# Mutating a nanobody against an Fe/B12 periplasmic-binding protein

The surface this nanobody covers is assembled from strands, helices and loops. The strands and helices expose several hydrophobic side chains, while the loops present tyrosines and a mixture of charged groups. The target is an Fe/B12 periplasmic-binding domain-containing protein from Gammaproteobacteria.

Target sequence: MKHAFFIGIFLAALSFNAAAERIVVAGGTITDIVYALEAGGDVVAVDTSSTWPPKAESLPKVGYYRDLAAEGILSQKPTLILTLEGAGRPQVLTQIKSTGVPVKQYDKPKHVSGLFTLINQVAEDLNKQPQAERLIQKLKQQLPKKPKPSTTKALFILSAGERGVMVAGRETVPDILFGYTGIKNLASHNGFKPFNREALLVSNPDFLVAPSHVVYGAGGPKKFCQQAALALIPAAKECRLLVMDSLMSLGMTTRLPEAIAKLDSFHRKQAL

Starting nanobody: EVQLVESGGGLVQAGGSLRLSCVASGITLGNNPLAWYRQPPGNERDWVATIAFLVESYADSVKGRFTVSRDNAKNTLYLQMNSLEPEDTATYYCWDINNDIWGQGTLVTVSS

Backbone model:
Amino acid sequence: MKHAFFIGIFLAALSFNAAAERIVVAGGTITDIVYALEAGGDVVAVDTSSTWPPKAESLPKVGYYRDLAAEGILSQKPTLILTLEGAGRPQVLTQIKSTGVPVKQYDKPKHVSGLFTLINQVAEDLNKQPQAERLIQKLKQQLPKKPKPSTTKALFILSAGERGVMVAGRETVPDILFGYTGIKNLASHNGFKPFNREALLVSNPDFLVAPSHVVYGAGGPKKFCQQAALALIPAAKECRLLVMDSLMSLGMTTRLPEAIAKLDSFHRKQAL
Amino acid sequence: EVQLVESGGGLVQAGGSLRLSCVASGITLGNNPLAWYRQPPGNERDWVATIAFLVESYADSVKGRFTVSRDNAKNTLYLQMNSLEPEDTATYYCWDINNDIWGQGTLVTVSS
């Protein structure tokens, strides 16, 4: 009357592991969404633009999403690869697909409505549709409906060097942030383009915004403001600078309301 | 010593392709703003492309033909140049913008 060994306990333990995913994500915008959808637990590696959330940033890196190598990705033994538009060369993606690993490539969102579309697409691929509905409703509630009128004007500085200053114009994430806060974007061109020293001086912004990797790569806010390309304008001379997280300010991510709030708070302080 | 070294230039027929590399030593490129500039014979250096984190931007004259990228594991910046035209003939330089460090350049000659 000893039933001391049951193979049934062994079988029950094995069934517990039947559906483990191993997801590789290439593109910081996609990584942010995956974690915001509560699907980050299956992510095993990310690209170098995946700086948020901190758990994702600590994962193994498979390179930069635009120049991926199939070997580096496949070494992670993925069951699914989620990519942002422009990830890898076409032949690299074809090579990966030929191994039987699914690859999903999403378009870069150009507008806030595109962010909602992207969230739904990722959620469908991860079976997280209820989480996407809640996330999108929360984002819609948090996003301002109308900015207050303002006469404040600013530039977003992507880089500064001897040949000029790269600034964010229309159809960029920084321009979207300015639009929500009522701040005039002094750059009227489309995309990111250089301002020469004459254009920068004439623009006379009330303050500057710059991404954290640029500012701290230059040695911090003070050293960033003292660069010769910037030093001629009053905003840099007085270092009226908002440093914003790079992924938050340059990516179309679920942290858009946080970015808007930081910009709005800084804007109000400058009005004093 | 901190250096940026370009390679991959040469003589190519119009319509051809080249891939330029810029290898950094003594610094880590990371997500720093990096750029390609070119200097046509007898002219000033002109902006070609910038890569900064998730942003890639291009001069209008190269948009759709050139692609900038980086490989942080190899500490290398790339410029893929397709559908080359004689007007693309120049010495191409890479630039680490924040550190204000230039490479020595690599010559690209596009024959008609």

Every structure and outcome here is a computational prediction, untested in the laboratory. Residues are numbered sequentially along each chain, without an antibody numbering scheme.

In the starting model, the binder's CDR2 sets F53, L54 and V55 against a largely hydrophobic region that includes target Y65, L158, F192, L247 and L250. CDR3 lies along target S159 to R163 and reaches the helix bearing V214. The binder's framework also takes part, with W47 resting on target M166 and P194. Each variant is compared with the reference, meaning the best design so far, which is initially the starting nanobody.

## N98->Q

The CDR3 mutation N98->Q is computed to be strongly unfavorable. In the reference, binder N98 hydrogen bonds to the backbone of target V214 and lies against G217 and A218. Glutamine keeps the amide but carries it one methylene farther out, which may be too far for a site so close to the target's backbone. The variant has no reliable pose, so this remains an inference.

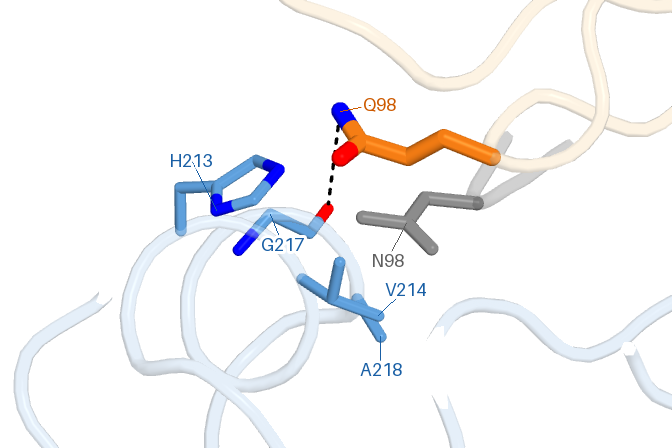
N98->Q beside target H213, V214, G217 and A218, with the old side chain in gray, the new one in orange and target residues in blue. Only one of the repeated predictions is pictured each time, with dashes for its possible hydrogen bonds; the description keeps to bonds found in a majority of the models.

## L54->S

With L54->S in CDR2, the modelled interaction gets much weaker. Binder L54 sits against target S49 and Y65, whereas the serine variant cannot be placed with confidence. Serine is small and polar, so a plausible cost is the loss of the nonpolar surface that leucine buries.

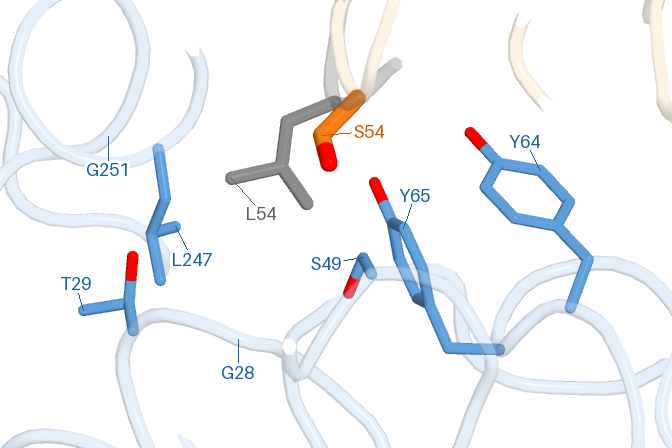
L54->S laid onto the reference pose, near target S49, Y64, Y65 and L247.

## W95->P

W95->P, in CDR3, is computed to be unfavorable. The binder's tryptophan spreads across target G161, E162 and R163, and the prediction settles on no clear arrangement once it is gone. Proline cannot cover a loop as a broad indole ring does. It also restricts the backbone and removes an amide hydrogen, so lost packing and a distorted binder are both possible causes.

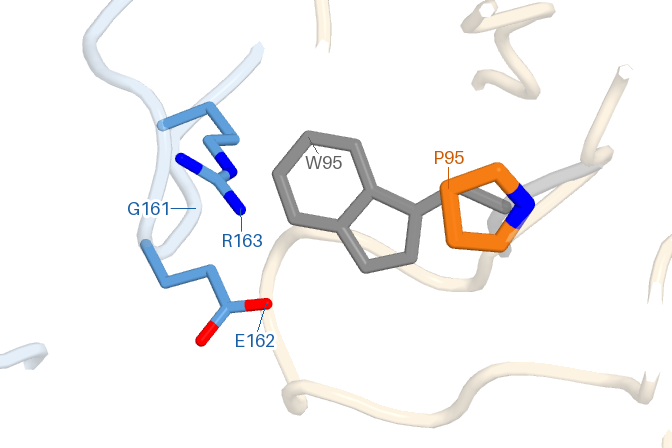
W95->P superimposed on the reference pose, with target G161, E162 and R163.

## I51->V

The modelled interaction is essentially unchanged by I51->V, and the starting design remains the reference. Binder I51, in CDR2, leans on target Y64, while the shorter valine only grazes it. That particular contact therefore seems to contribute little.

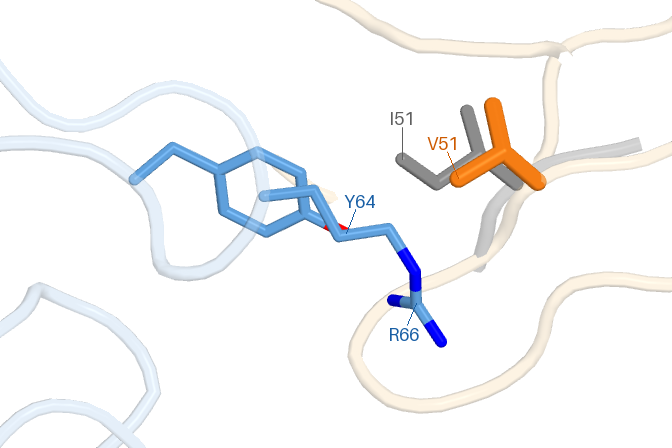
I51->V next to target Y64 and R66.

## E56->D

E56->D makes the modelled interaction much stronger, and this variant becomes the reference. Binder E56, in CDR2, hydrogen bonds to target Y64 and lies against R66, forming a salt bridge with it. Aspartate, one methylene shorter, gives up the hydrogen bond but keeps both the packing and the charge pairing with R66.

Neighboring contacts rearrange. The backbone hydrogen bond to target Y64 passes from binder F53 to L54. L54 also leaves target S49 for L247 and L250, while F53 loses its contact with L250. One reading is that the shorter acid holds R66 while letting CDR2 seat its leucine among the target's leucines. The benefit of a mutation may thus arise beside the residue that changes.

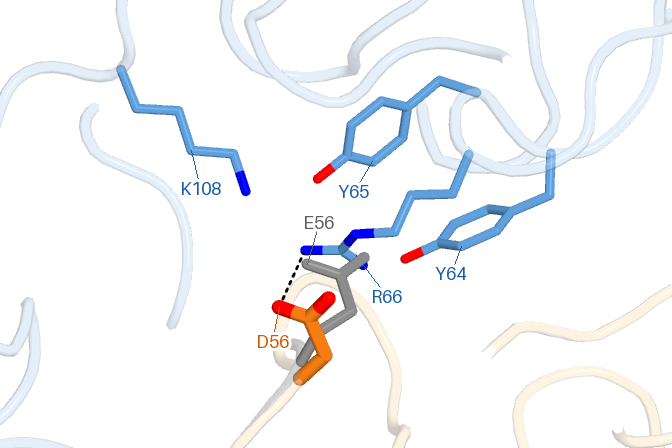
E56->D among target Y64, Y65, R66 and K108.

## N98->Y

On the reference that now carries D56, N98->Y is computed to be highly unfavorable. Binder N98 now makes only glancing contact with target V214, G217 and A218, and the tyrosine variant yields no trustworthy pose. A light contact need not mean spare room: as with glutamine, the added bulk may not fit beside the helix.

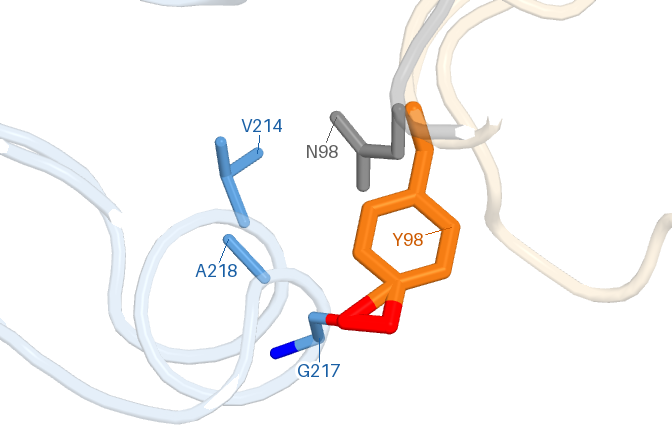
N98->Y facing target V214, G217 and A218.

## P33->E

The modelled interaction becomes far weaker with P33->E in CDR1. Binder P33 rests on target S159, and glutamate keeps that contact while adding a hydrogen bond to target H213. Elsewhere, binder I51, F53 and L54 gain packing against target R66, L250 and S49, respectively.

These gains do not explain the result. Proline may help hold CDR1 in shape, and drawing a carboxylate out of water may cost more than its hydrogen bond repays.

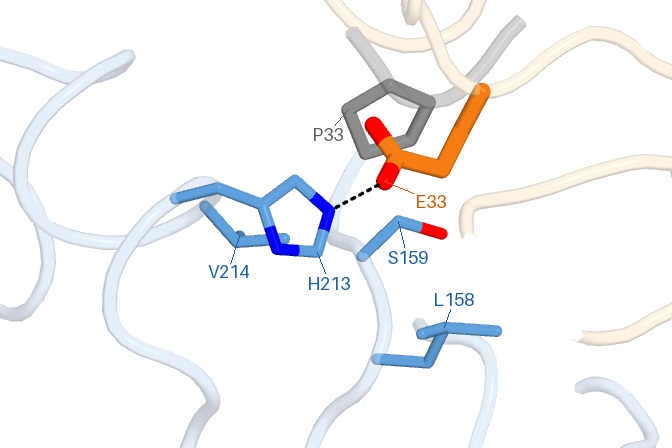
P33->E with target L158, S159, H213 and V214.

## N98->W

N98->W is computed to be very unfavorable. Where the binder's asparagine brushes target V214, G217 and A218, tryptophan leaves the complex without a dependable pose. Glutamine, tyrosine and tryptophan differ in chemistry, but all are larger than asparagine, making limited space the simplest shared explanation.

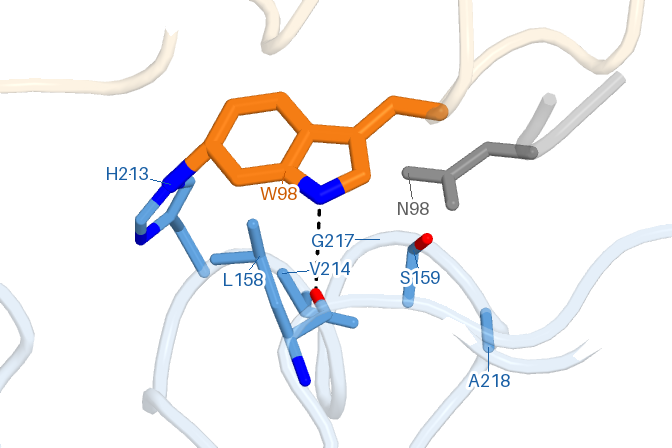
N98->W near target S159, H213, V214, G217 and A218.

## I97->L

With I97->L in CDR3, the modelled interaction weakens sharply. Binder I97 contacts target S159, and leucine extends this to A160 and M166. Binder I51 gains contact with target R66, as does binder L54 with target S49 and S246.

However, binder W47 loses target M166, binder A52 loses target L158, and the salt bridge from binder D60 to target K193 breaks. Moving the side chain's branch point appears to shift how the nanobody sits, trading established contacts for less useful ones.

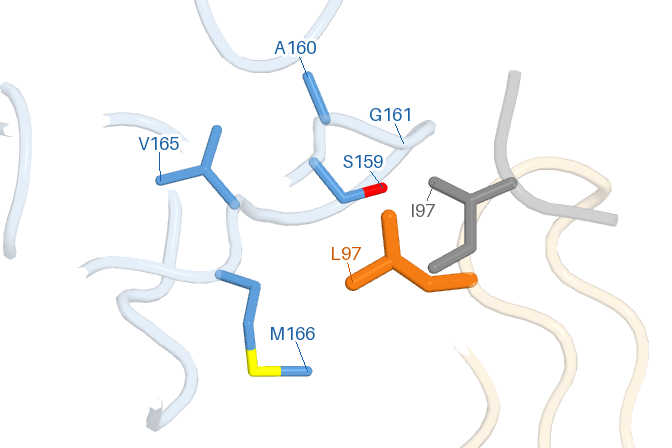
I97->L alongside target S159, A160, G161 and M166.

## N31->D

The CDR1 mutation N31->D is computed to be strongly unfavorable. Binder N31 skims target Y64 and H213. Aspartate sits more closely against Y64, and binder I51 gains contact with target R66, so the contacts offer no clear cause. Because the two side chains are nearly the same size, a possible cost is placing a negative charge beside an aromatic ring without a salt bridge.

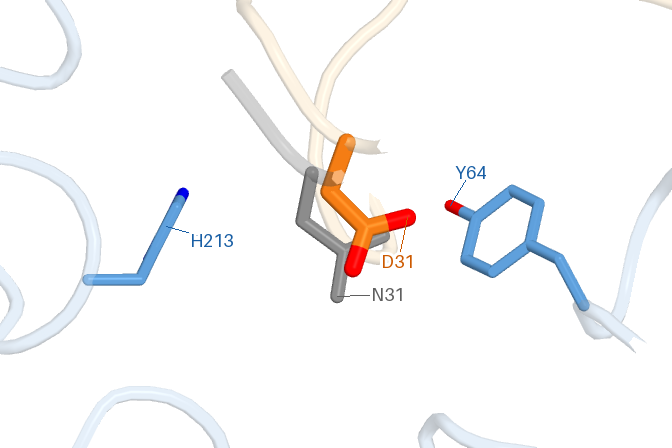
N31->D beside target Y64 and H213.

## D100->S

D100->S, in CDR3, leaves the modelled interaction much weaker. Binder D100 lies near target E162, an apparently repulsive pairing. Serine removes the charge and hydrogen bonds to the E162 backbone, and binder V55 gains contact with target L250. Yet binder W95 no longer lies against target R163. That loss may outweigh the gains, which would agree with the outcome of W95->P.

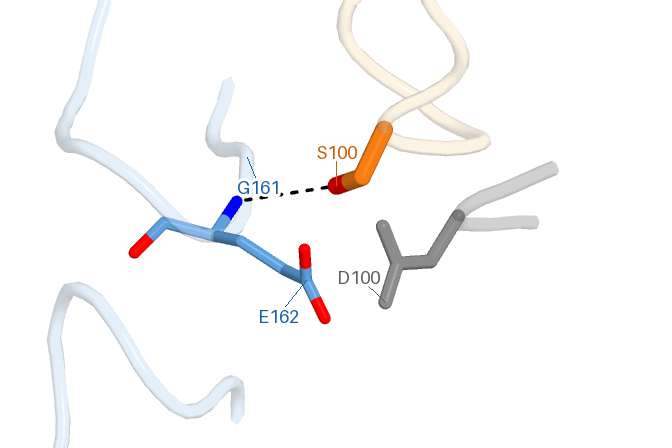
D100->S next to target G161 and E162.

## A52->P

A52->P is computed to be unfavorable by a wide margin. Binder A52 puts its methyl group against target L158, and no pose can be assigned confidently to the proline variant. Since this position directly precedes F53, L54 and V55, a constrained backbone here could misdirect the whole hydrophobic tip of CDR2.

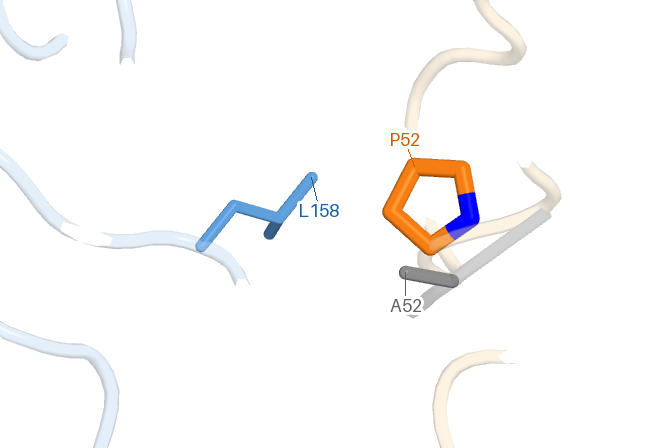
A52->P overlaid on the reference pose, with target L158.

## P33->S

The modelled interaction gets weaker with P33->S. The binder's proline fits against target S159, whereas serine only just reaches L158, S159 and V214. The penalty is smaller than with glutamate. Both results fit the idea that proline's rigid, nonpolar ring is useful here and that a long, charged replacement adds a further cost.

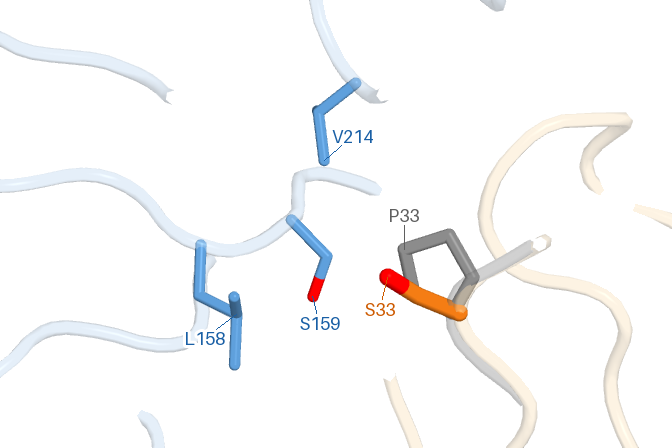
P33->S near target L158, S159 and V214.

## S57->A

S57->A is computed to be favorable, and it joins D56 in the new reference. Binder S57, in CDR2, lies against target F192 and hydrogen bonds to its backbone. Alanine loses the bond and retains the packing. A methyl group may simply suit the phenylalanine better, since a hydroxyl must give up bonds to water in order to form one at an interface.

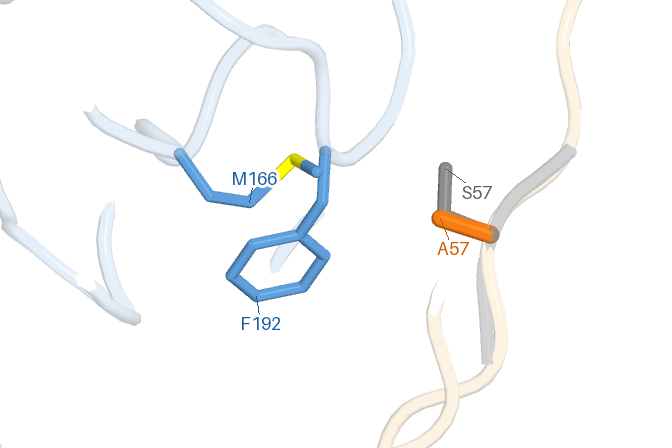
S57->A with target M166 and F192.

## D100->N

D100->N is computed to be about neutral and is not carried forward. In this reference, binder D100 is in direct contact with target E162 despite their shared charge. Asparagine preserves the contact and replaces the repulsion with a hydrogen bond, to no clear benefit. Together with D100->S, this suggests that size and shape matter more here than charge, although the two variants come from different references.

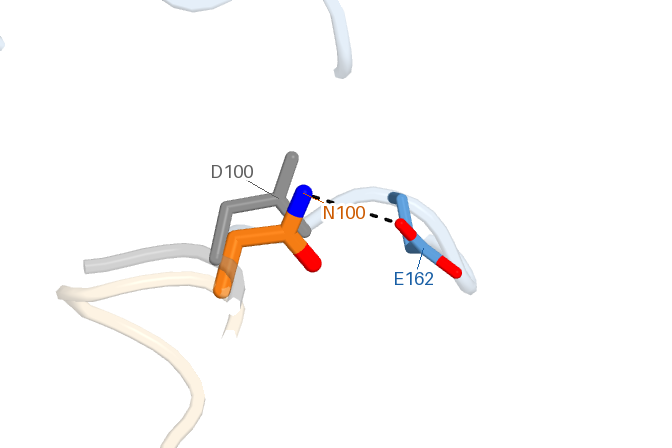
D100->N beside target E162.

## The final design: E56->D + S57->A

The best design overall carries E56->D + S57->A, and its modelled interaction is much stronger than that of the starting nanobody. Its interface is predicted with confidence.

Final sequence: EVQLVESGGGLVQAGGSLRLSCVASGITLGNNPLAWYRQPPGNERDWVATIAFLVDAYADSVKGRFTVSRDNAKNTLYLQMNSLEPEDTATYYCWDINNDIWGQGTLVTVSS

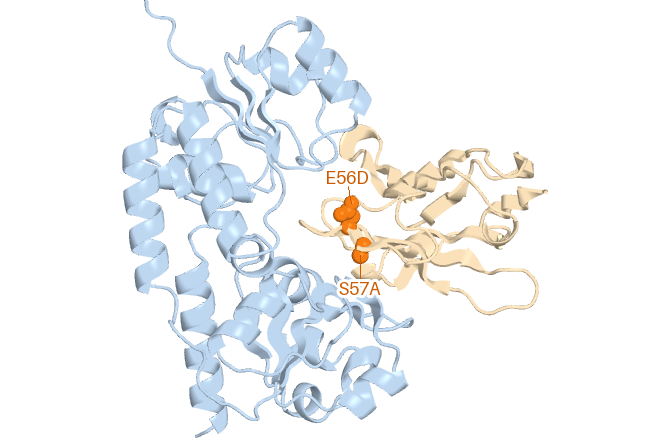
The final complex, with the target in pale blue, the binder in pale orange and the side chains from E56->D + S57->A as orange spheres.

## What this target wants from a binder

The predictions favor a CDR2 with a hydrophobic tip and compact flanking residues. Binder F53 and L54 cover the region around target L247, while A52 and V55 meet target L158. Position 56 does better with the shorter acid paired to target R66, and position 57 with alanine against target F192. Position 51 accepts either isoleucine or valine.

Elsewhere in the binder, they favor the broad ring of W95 over target G161 to R163, proline at 33 and isoleucine at 97 against target S159, and asparagine at 31 and 98. Aspartate and asparagine serve about equally at 100. In the framework, W47 covers target M166 and P194 and D60 pairs with target K193, though no variant tests these positions directly.

The predictions argue against enlarging binder position 98, introducing acids at 31 or 33, placing serine at 33, 54 or 100, switching 97 to leucine, and putting proline at 52 or 95. On this surface, they tend to favor side chains that fit the available space and preserve neighboring packing over those that merely add a hydrogen bond.